A binder at this site had to cover exposed hydrophobic side chains while accommodating the charges set among them. The target, an ASCH domain-containing protein from Nitrososphaerota, presented L49, L50, E53, H97 and D99 on strands, R64, R66 and L67 on a helix, and G18, L19 and T21 on a loop. All structures and binding outcomes described here were computational predictions, not experimental measurements.

Target sequence: MRRIIRFKPEYLDLILKGLKTSTIRPGDGGEYAKELILTDGNRRIAAELLAVEVMTLREAVNTRYRLEGYSSPEELYQSIKKIYNSLGPDDPVTIIHFDPKT

Starting nanobody: QVQLVESGGGLVQAGGSLRLSCAASGYTSGIIYTGWFRQAPGKEREGVAAMNARSGGTLYADSVKGRFTISRDKGKNTVYLQMDSLKPEDTATYYCAAIALEGAYGASLHWGQGTQVTVSS

In silico complex, binder last:
């Protein structure tokens, strides 16, 4: 079972500071283990899965951008588009909420 | 069912202070995030401050950083927004928001009814 979630190093910094405890991935759900490893390729943080939400990208960026560490919905949207360039605002995304065990 | 009740809004002169309160109730499995949003007439609702309910970590909009402080009562599920050095552009309806756990691995966003803050010049 896959338990690894990868992040850019700056996002792992926010996770370690307790400022980021969720992430947005494309798709309408998925198989996530109760125990997670959050990594930037160098550092690894154990975490517990708290919740999974499914909604449109539009709803996610408009209501979750601050919690994802962004200044505006547009900045979050553009960041997601850089990673998932075919993902549109009406496409499903999954928000994964986790509790880091630092 | 989750209920969020704001209080503490009002009319204040520029440079003044207000403290908003949000009492949360009716959740079964816990709150994972709380925060404050605001909406001025003719504008989109914007996030102002957020707190991770488990870690206590906080995040602020750049426009309020250094002036607004989000905090909570230990053990009472009440969240506050202390607003200092208020400006006319802070005039808005302020909404408490919370993400509550629901069932096995579910969560949902809940909103309060809002409280009006008016800052006169």
């Amino acid at each position: 079972m896959r338990r690894i979630i990868r992040f850019k190093p700056e996002y792992l910094d926010l996770i370690l500071k307790g400022l980021k405890t969720s992430t947005i991935r494309p798709g309408d759900g998925g198989e996530y283990a109760k125990e997670l490893i959050l990594t930037d390729g160098n550092r690894r943080i154990a975490a517990e899965l708290l919740a999974v939400e499914v909604m449109t990208l539009r709803e996610a960026v408009n209501t979750r951008y601050r919690l994802e560490g962004y200044s505006s919905p547009e900045e979050l949207y553009q960041s997601i588009k850089k990673i998932y360039n075919s993902l549109g605002p009406d496409d499903p995304v999954t928000i994964i909420h986790f509790d880091p065990k630092t | 069912q989750v209920q969020l009740v704001e209080s503490g809004g009002g009319l204040v002169q520029a440079g003044g202070s207000l403290r908003l309160s949000c009492a949360a109730s009716g959740y079964t499995s816990g709150i994972i995030y709380t925060g404050w949003f605001r909406q001025a007439p003719g504008k989109e609702r914007e996030g102002v401050a957020a707190m991770n309910a488990r870690s206590g970590g906080t995040l602020y909009a750049d426009s309020v950083k250094g002036r607004f402080t989000i905090s909570r009562d230990k053990g009472k599920n009440t969240v506050y927004l202390q607003m200092d050095s208020l400006k006319p552009e802070d005039t808005a309806t302020y909404y408490c928001a919370a993400i509550a756990l629901e069932g096995a691995y579910g969560a949902s966003l809940h909103w309060g009814q809002g409280t009006q803050v008016t800052v006169s010049s």

Residues are numbered sequentially along each chain, without an antibody numbering scheme. In the starting model, the binder's CDR1 reached target T21, L67 and H97, while CDR2 ran along G18 to T21 and formed a salt bridge with D99. CDR3 met the strand from L49 to E53 and the helix at T63 and R64. The backbone of binder framework residue G47 hydrogen-bonded to target Y65 and R66. This design served as the current lead at the outset.

L109->Y, in CDR3, was expected to weaken binding greatly. The leucine had rested against target T63 and R64, and with tyrosine the model gave no reliable placement of the binder. A longer, more rigid side chain may have fitted poorly against the helix. The lead was kept.

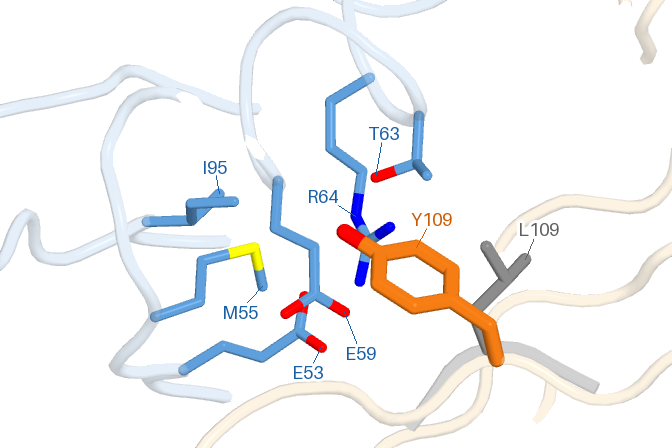
L109->Y overlaid on the earlier pose near target T63 and R64, with the old side chain gray, the new one orange and target residues blue. The close-ups each come from a single predicted structure, whose polar contacts are dashed; a bond that most other predictions lack is treated as absent in the text.

L59->R, in CDR2, rendered the binder far less potent in the prediction. L59 had lain against target L19, R66 and L67, whereas the arginine variant had no dependable pose. The change plausibly gave up hydrophobic contact while bringing a positive charge near R66, and it was dropped.

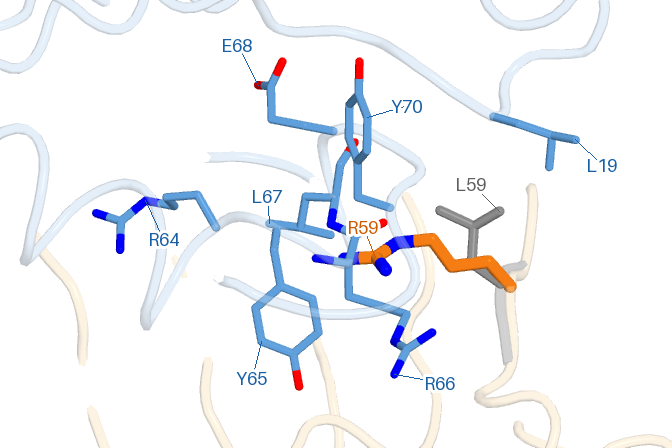
L59->R overlaid on the earlier pose, with target L19, R66 and L67.

With A50->T in CDR2 and L101->Y in CDR3, predicted affinity fell steeply. Binder A50 had only grazed target R66 and L67, and L101 had sat against target L50. Both changes added bulk and a hydroxyl, but the binding geometry became uncertain and this variant could not separate their effects. Neither was kept.

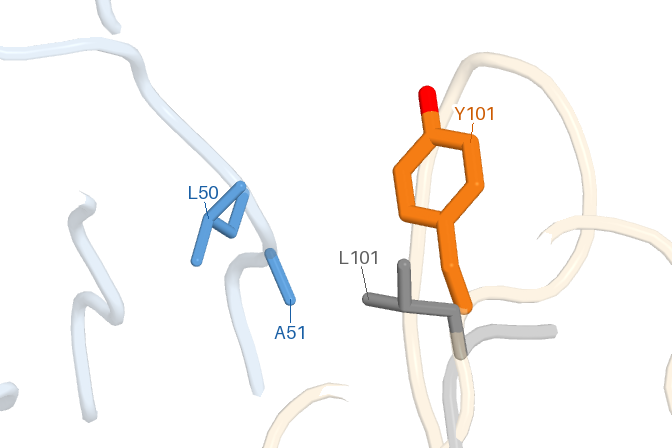
L101->Y beside target L50 and A51.

Introducing Y105->W and L109->W into CDR3 sharply decreased the computed affinity. Y105 had touched target L49 and shared a backbone hydrogen bond with V52, while L109 had met T63 and R64. No trustworthy complex emerged. Crowding at 109 would agree with the tyrosine result, though it left the effect of W105 unknown. The lead stayed.

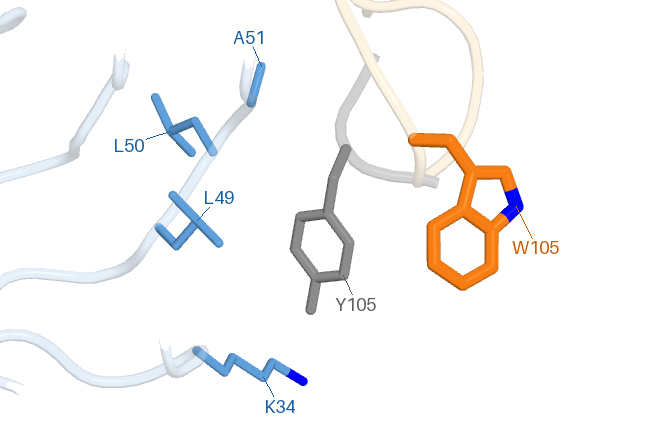
Y105->W overlaid on the earlier pose, near target K34, L49 and L50.

Relative to the current lead, T58->Y in CDR2 with L101->Y in CDR3 was predicted to bind much worse. T58 had merely brushed target L19, L101 had covered L50, and the variant could not be placed with confidence. Suspicion fell on L101->Y, which had also appeared in an earlier loss, but it had not been isolated. Both changes were discarded.

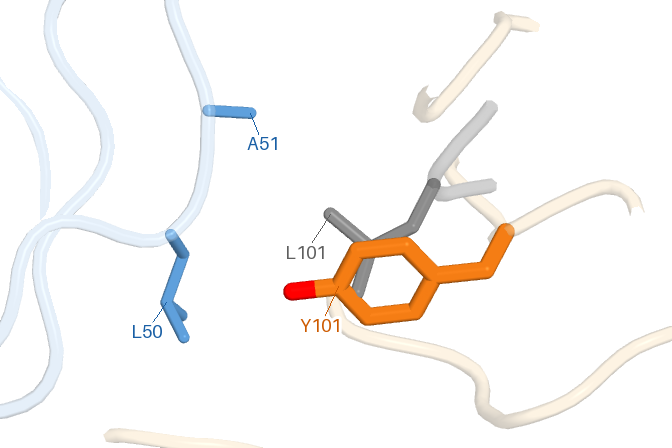
L101->Y overlaid on the earlier pose, with target L50 and A51.

Under Y105->D, in CDR3, modeled affinity went down. The tyrosine had supplied a ring against target L49 and a backbone hydrogen bond to V52, and the aspartate variant had no well-defined pose. A short carboxylate was probably a poor partner for a leucine, even though the backbone groups remained available. Tyrosine was retained.

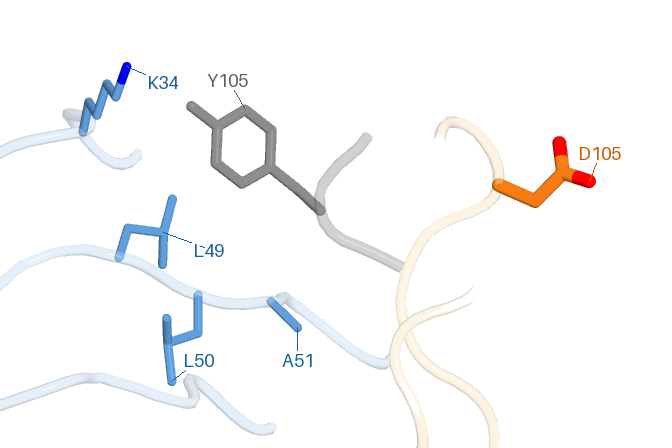
Y105->D overlaid on the earlier pose, near target K34 and L49.

G106->T, in CDR3, was expected to improve binding. Glycine had made glancing contact with target A51 and V52, and threonine only skimmed V52, so the contacts did not explain the gain. A beta-branched residue may have favored an extended backbone next to the hydrogen bond between binder Y105 and target V52. This variant became the current lead.

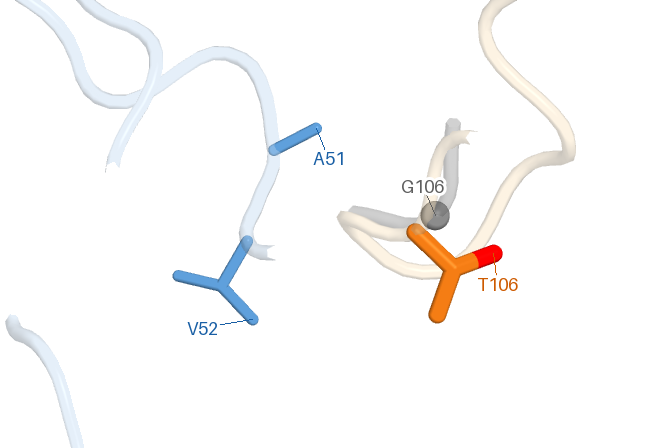
G106->T beside target A51 and V52.

Y33->I in CDR1 with L109->R in CDR3 rendered the binder much less potent, according to the model. Y33 had hydrogen-bonded to target T21 and leaned on L67, and L109 had adjoined T63 and R64. The new complex was poorly determined. Isoleucine had no hydroxyl to offer T21, and arginine could have been repelled by R64, so either might have been responsible. Neither went forward.

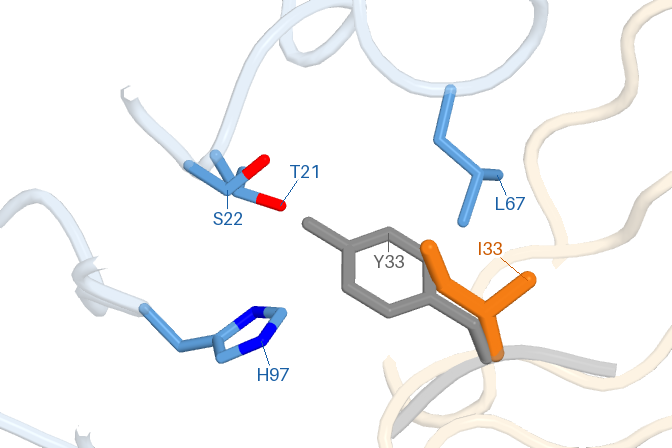
Y33->I overlaid on the earlier pose, with target T21, L67 and H97.

With Y105->F, in CDR3, predicted affinity stayed about where it was. In the current lead, tyrosine contacted target K34 and L49. Phenylalanine lost K34 but kept L49 and the backbone hydrogen bond to V52. Set beside the aspartate result, this suggested that the ring mattered and the hydroxyl added little. The lead kept Y105.

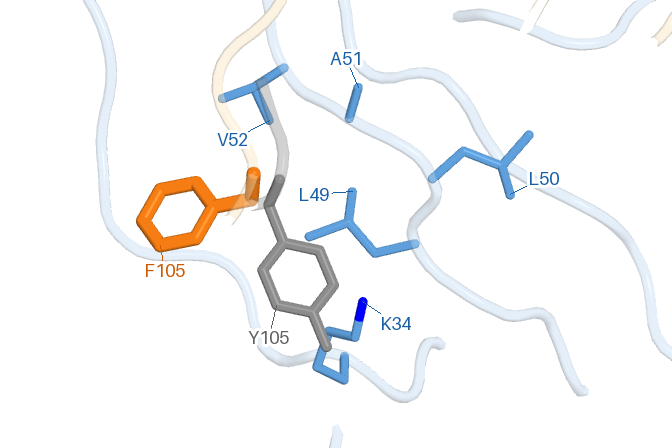
Y105->F with target K34, L49 and V52.

Introducing L109->I into CDR3 left the computed affinity essentially unchanged. Leucine had touched target T63 and R64, while isoleucine touched only R64, and binder I99 lost its own contact with that arginine. The position appeared to tolerate another aliphatic side chain of the same size, even with some rearrangement. L109 was retained.

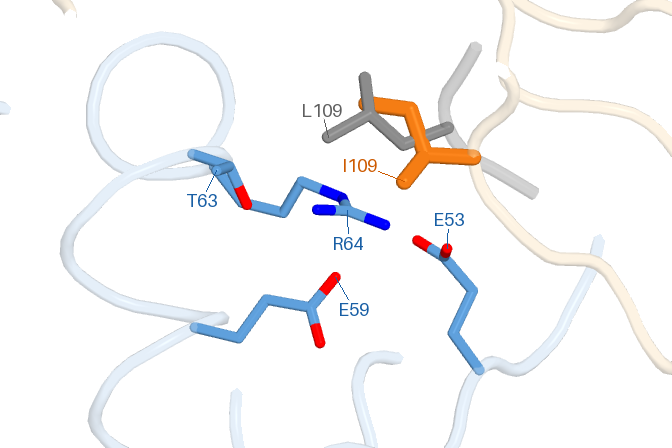
L109->I near target T63 and R64.

Relative to the current lead, I99->H in CDR3 was predicted to bind far worse. Isoleucine had nestled against target R64, and the histidine variant yielded no credible arrangement. A flat, polar ring may have been a poor substitute for branched hydrocarbon beside the arginine. The change was set aside.

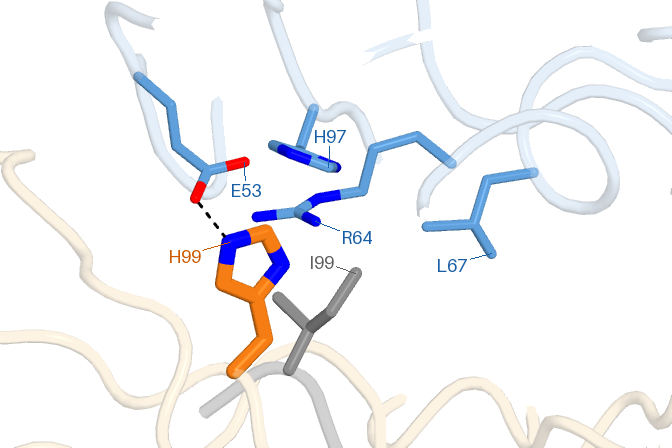
I99->H among target E53, R64, L67 and H97.

Under A107->L, in CDR3, modeled affinity dropped a long way. Alanine had made only light contact with target A51, V52 and E53, and the leucine variant did not settle into a reliable pose. Light contact need not mean spare room, and the loop perhaps ran too close to the strand for a larger side chain. Alanine stayed.

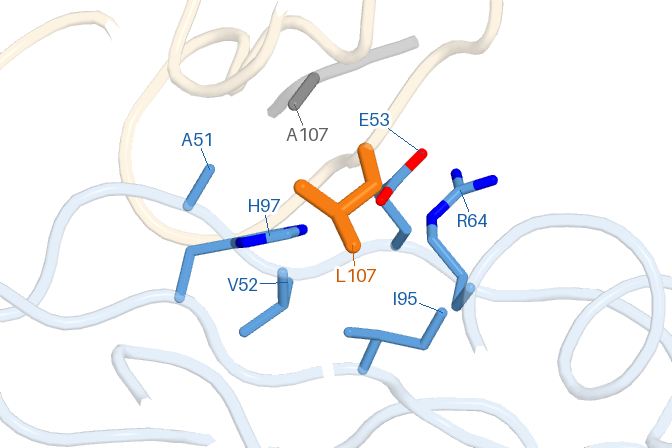
A107->L overlaid on the earlier pose, near target A51, V52 and E53.

A107->G with L109->Y, both in CDR3, was expected to weaken binding severely. A107 had skimmed target A51 to E53, L109 had bordered T63 and R64, and the variant's placement was uncertain. Since L109->Y alone had already caused a large predicted loss, this said little about glycine except that it offered no rescue. The lead was unchanged.

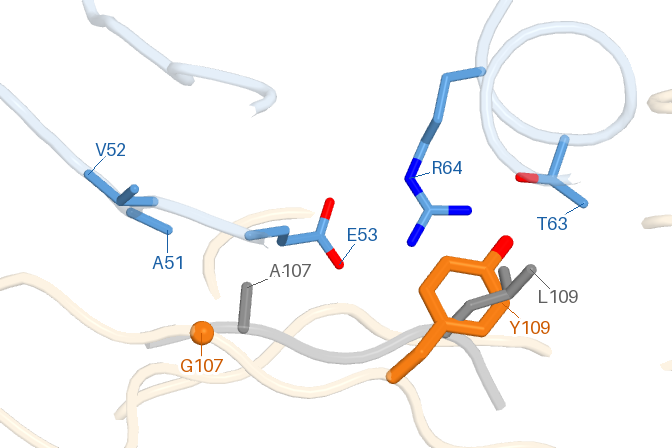
A107->G and L109->Y with target A51, V52, E53, T63 and R64.

G57->A, in CDR2, rendered the binder far more potent in the prediction. Glycine had made no lasting contact with the target. Alanine lightly touched target G18 and L19, and binder A50 gained contact with L67. These additions seemed modest for so large an effect, and the methyl group may also have restrained CDR2 in a suitable shape. The variant became the current lead, carrying T106 and A57.

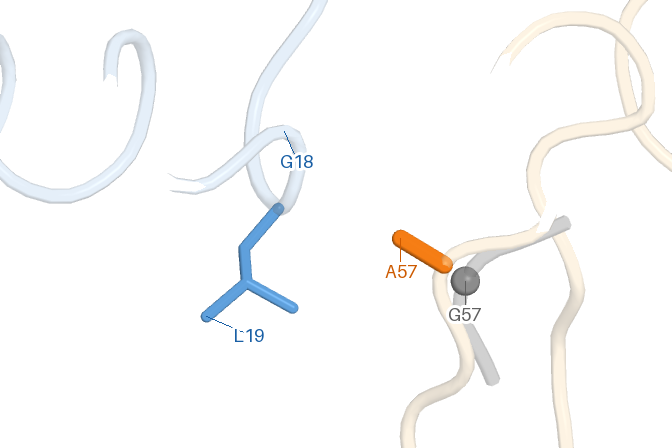
G57->A beside target G18 and L19.

With Y33->E in CDR1 and R54->K in CDR2, predicted affinity rose. Y33 had hydrogen-bonded to target T21 and contacted L67 and H97. Glutamate kept only L67 of these, but lay along R66 and formed a salt bridge with it. K54 preserved the arginine's salt bridge to target D99, lost its contact with L50, and came near the like charge of K101.

The surrounding interface shifted too. Binder I32 gained target L67, framework F37 gained R66, and A50 moved from L67 to R66, while G47 lost its backbone hydrogen bonds to Y65 and R66. Pairing the charge of R66 was an attractive explanation, but the changes were made together and neither could take sole credit. Both entered the current lead.

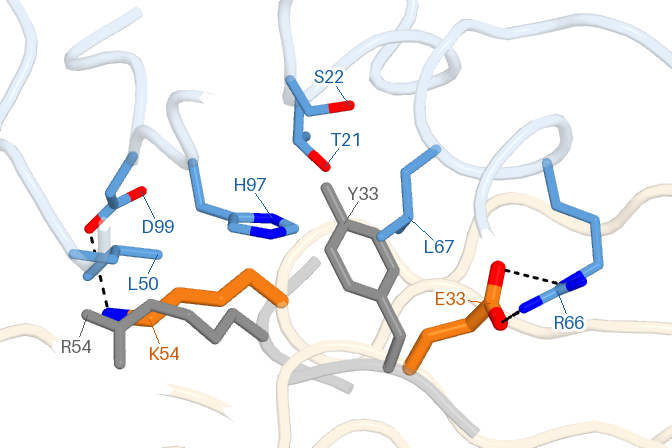
Y33->E and R54->K with target T21, R66, L67 and D99.

Introducing L101->Y alone into CDR3 greatly decreased the computed affinity. Tyrosine still met target L50, as leucine had, but other contacts disappeared: binder I32 with target H97, S55 with G18, and the hydrogen bond from N52 to T21. The larger ring seemed to displace the binder at a distance, which could also account for the earlier losses involving this change. L101 was kept.

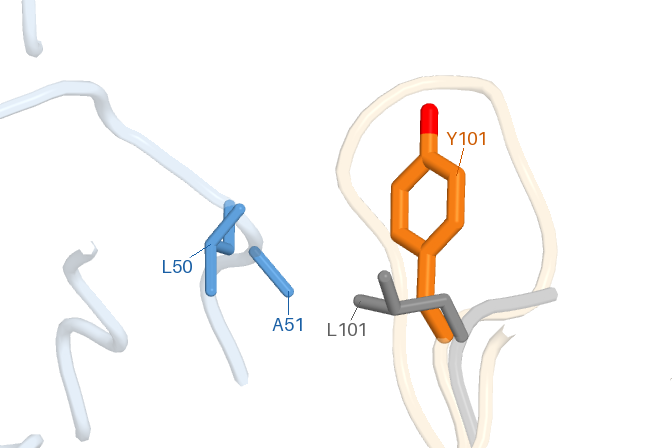
L101->Y against target L50, with A51 nearby.

Relative to the current lead, I99->E in CDR3 was predicted to bind much worse. Isoleucine by then rested on target L67. Glutamate touched R64, L67 and H97 and formed a salt bridge with R64, but also approached the negative charge of E53. Binder G47 regained its hydrogen bond to target Y65, while I32 lost L67 and S55 lost contact with G18. Repulsion and the cost of shielding a carboxylate from water probably outweighed the salt bridge. As with histidine, a polar replacement fared poorly, and I99 stayed.

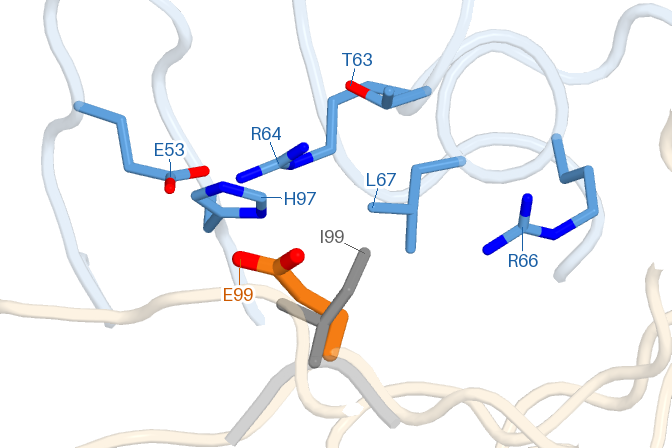
I99->E among target E53, R64, L67 and H97.

Under E33->F, in CDR1, modeled affinity went far down. Phenylalanine kept the contact with target L67 but gave up both the contact and the salt bridge with R66. Binder I32 lost target L67, F37 lost R66 and S55 lost contact with G18. The return of G47's backbone hydrogen bonds to Y65 and R66, and of L109's contact with R64, did not compensate. The ring could neither pair with R66 like glutamate nor hydrogen-bond to T21 like tyrosine, which suggested that this position needed a polar group. E33 was retained.

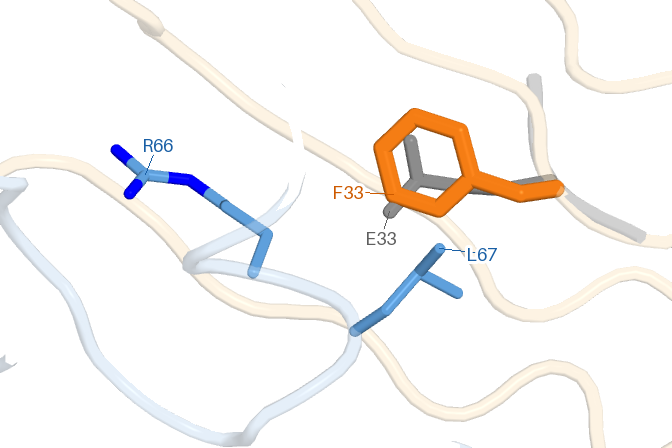
E33->F beside target R66 and L67.

The best design overall carried Y33->E, R54->K, G57->A and G106->T. It was predicted to bind far better than the starting nanobody, and its interface was modeled with confidence.

Final nanobody: QVQLVESGGGLVQAGGSLRLSCAASGYTSGIIETGWFRQAPGKEREGVAAMNAKSGATLYADSVKGRFTISRDKGKNTVYLQMDSLKPEDTATYYCAAIALEGAYTASLHWGQGTQVTVSS

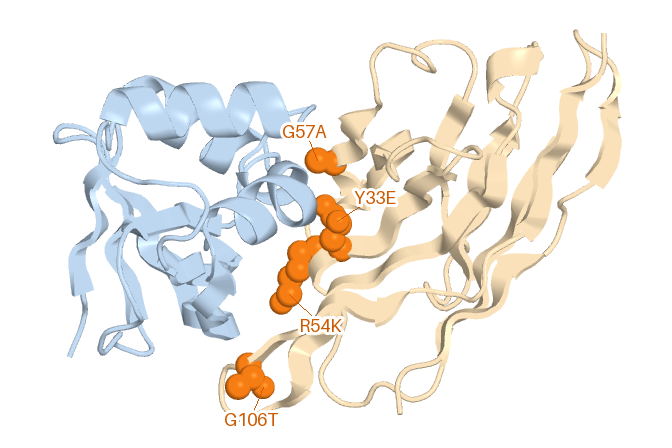
The whole final complex, with the target pale blue, the binder pale orange and side chains that differ from the start as orange spheres.

Around the target's helix, the predictions favored an acid at binder position 33 to pair with R66, surrounded by F37, A50 and L59. They favored aliphatic side chains nearby: I32 and I99 against target L67, and leucine or isoleucine at 109 near T63 and R64. In CDR2, the preferred design had A57 and L59 against target L19, hydrogen bonds from N52 to T21 and from S55 to the G18 backbone, and a positive side chain at 54 facing D99. Along the target's strand, the predictions favored leucine at 101 on L50, an aromatic ring at 105 on L49 with its backbone bonded to V52, threonine at 106 and alanine at 107.

They disfavored tyrosine at binder positions 101 and 109, leucine at 107, arginine at 59, aspartate at 105, histidine or glutamate at 99, and phenylalanine at 33. Overall, the models favored small additions where the binder had glycine at 57 and 106, aliphatic contacts kept at their original size, and a charge placed where it had a partner without giving up a hydrophobic contact the interface depended on.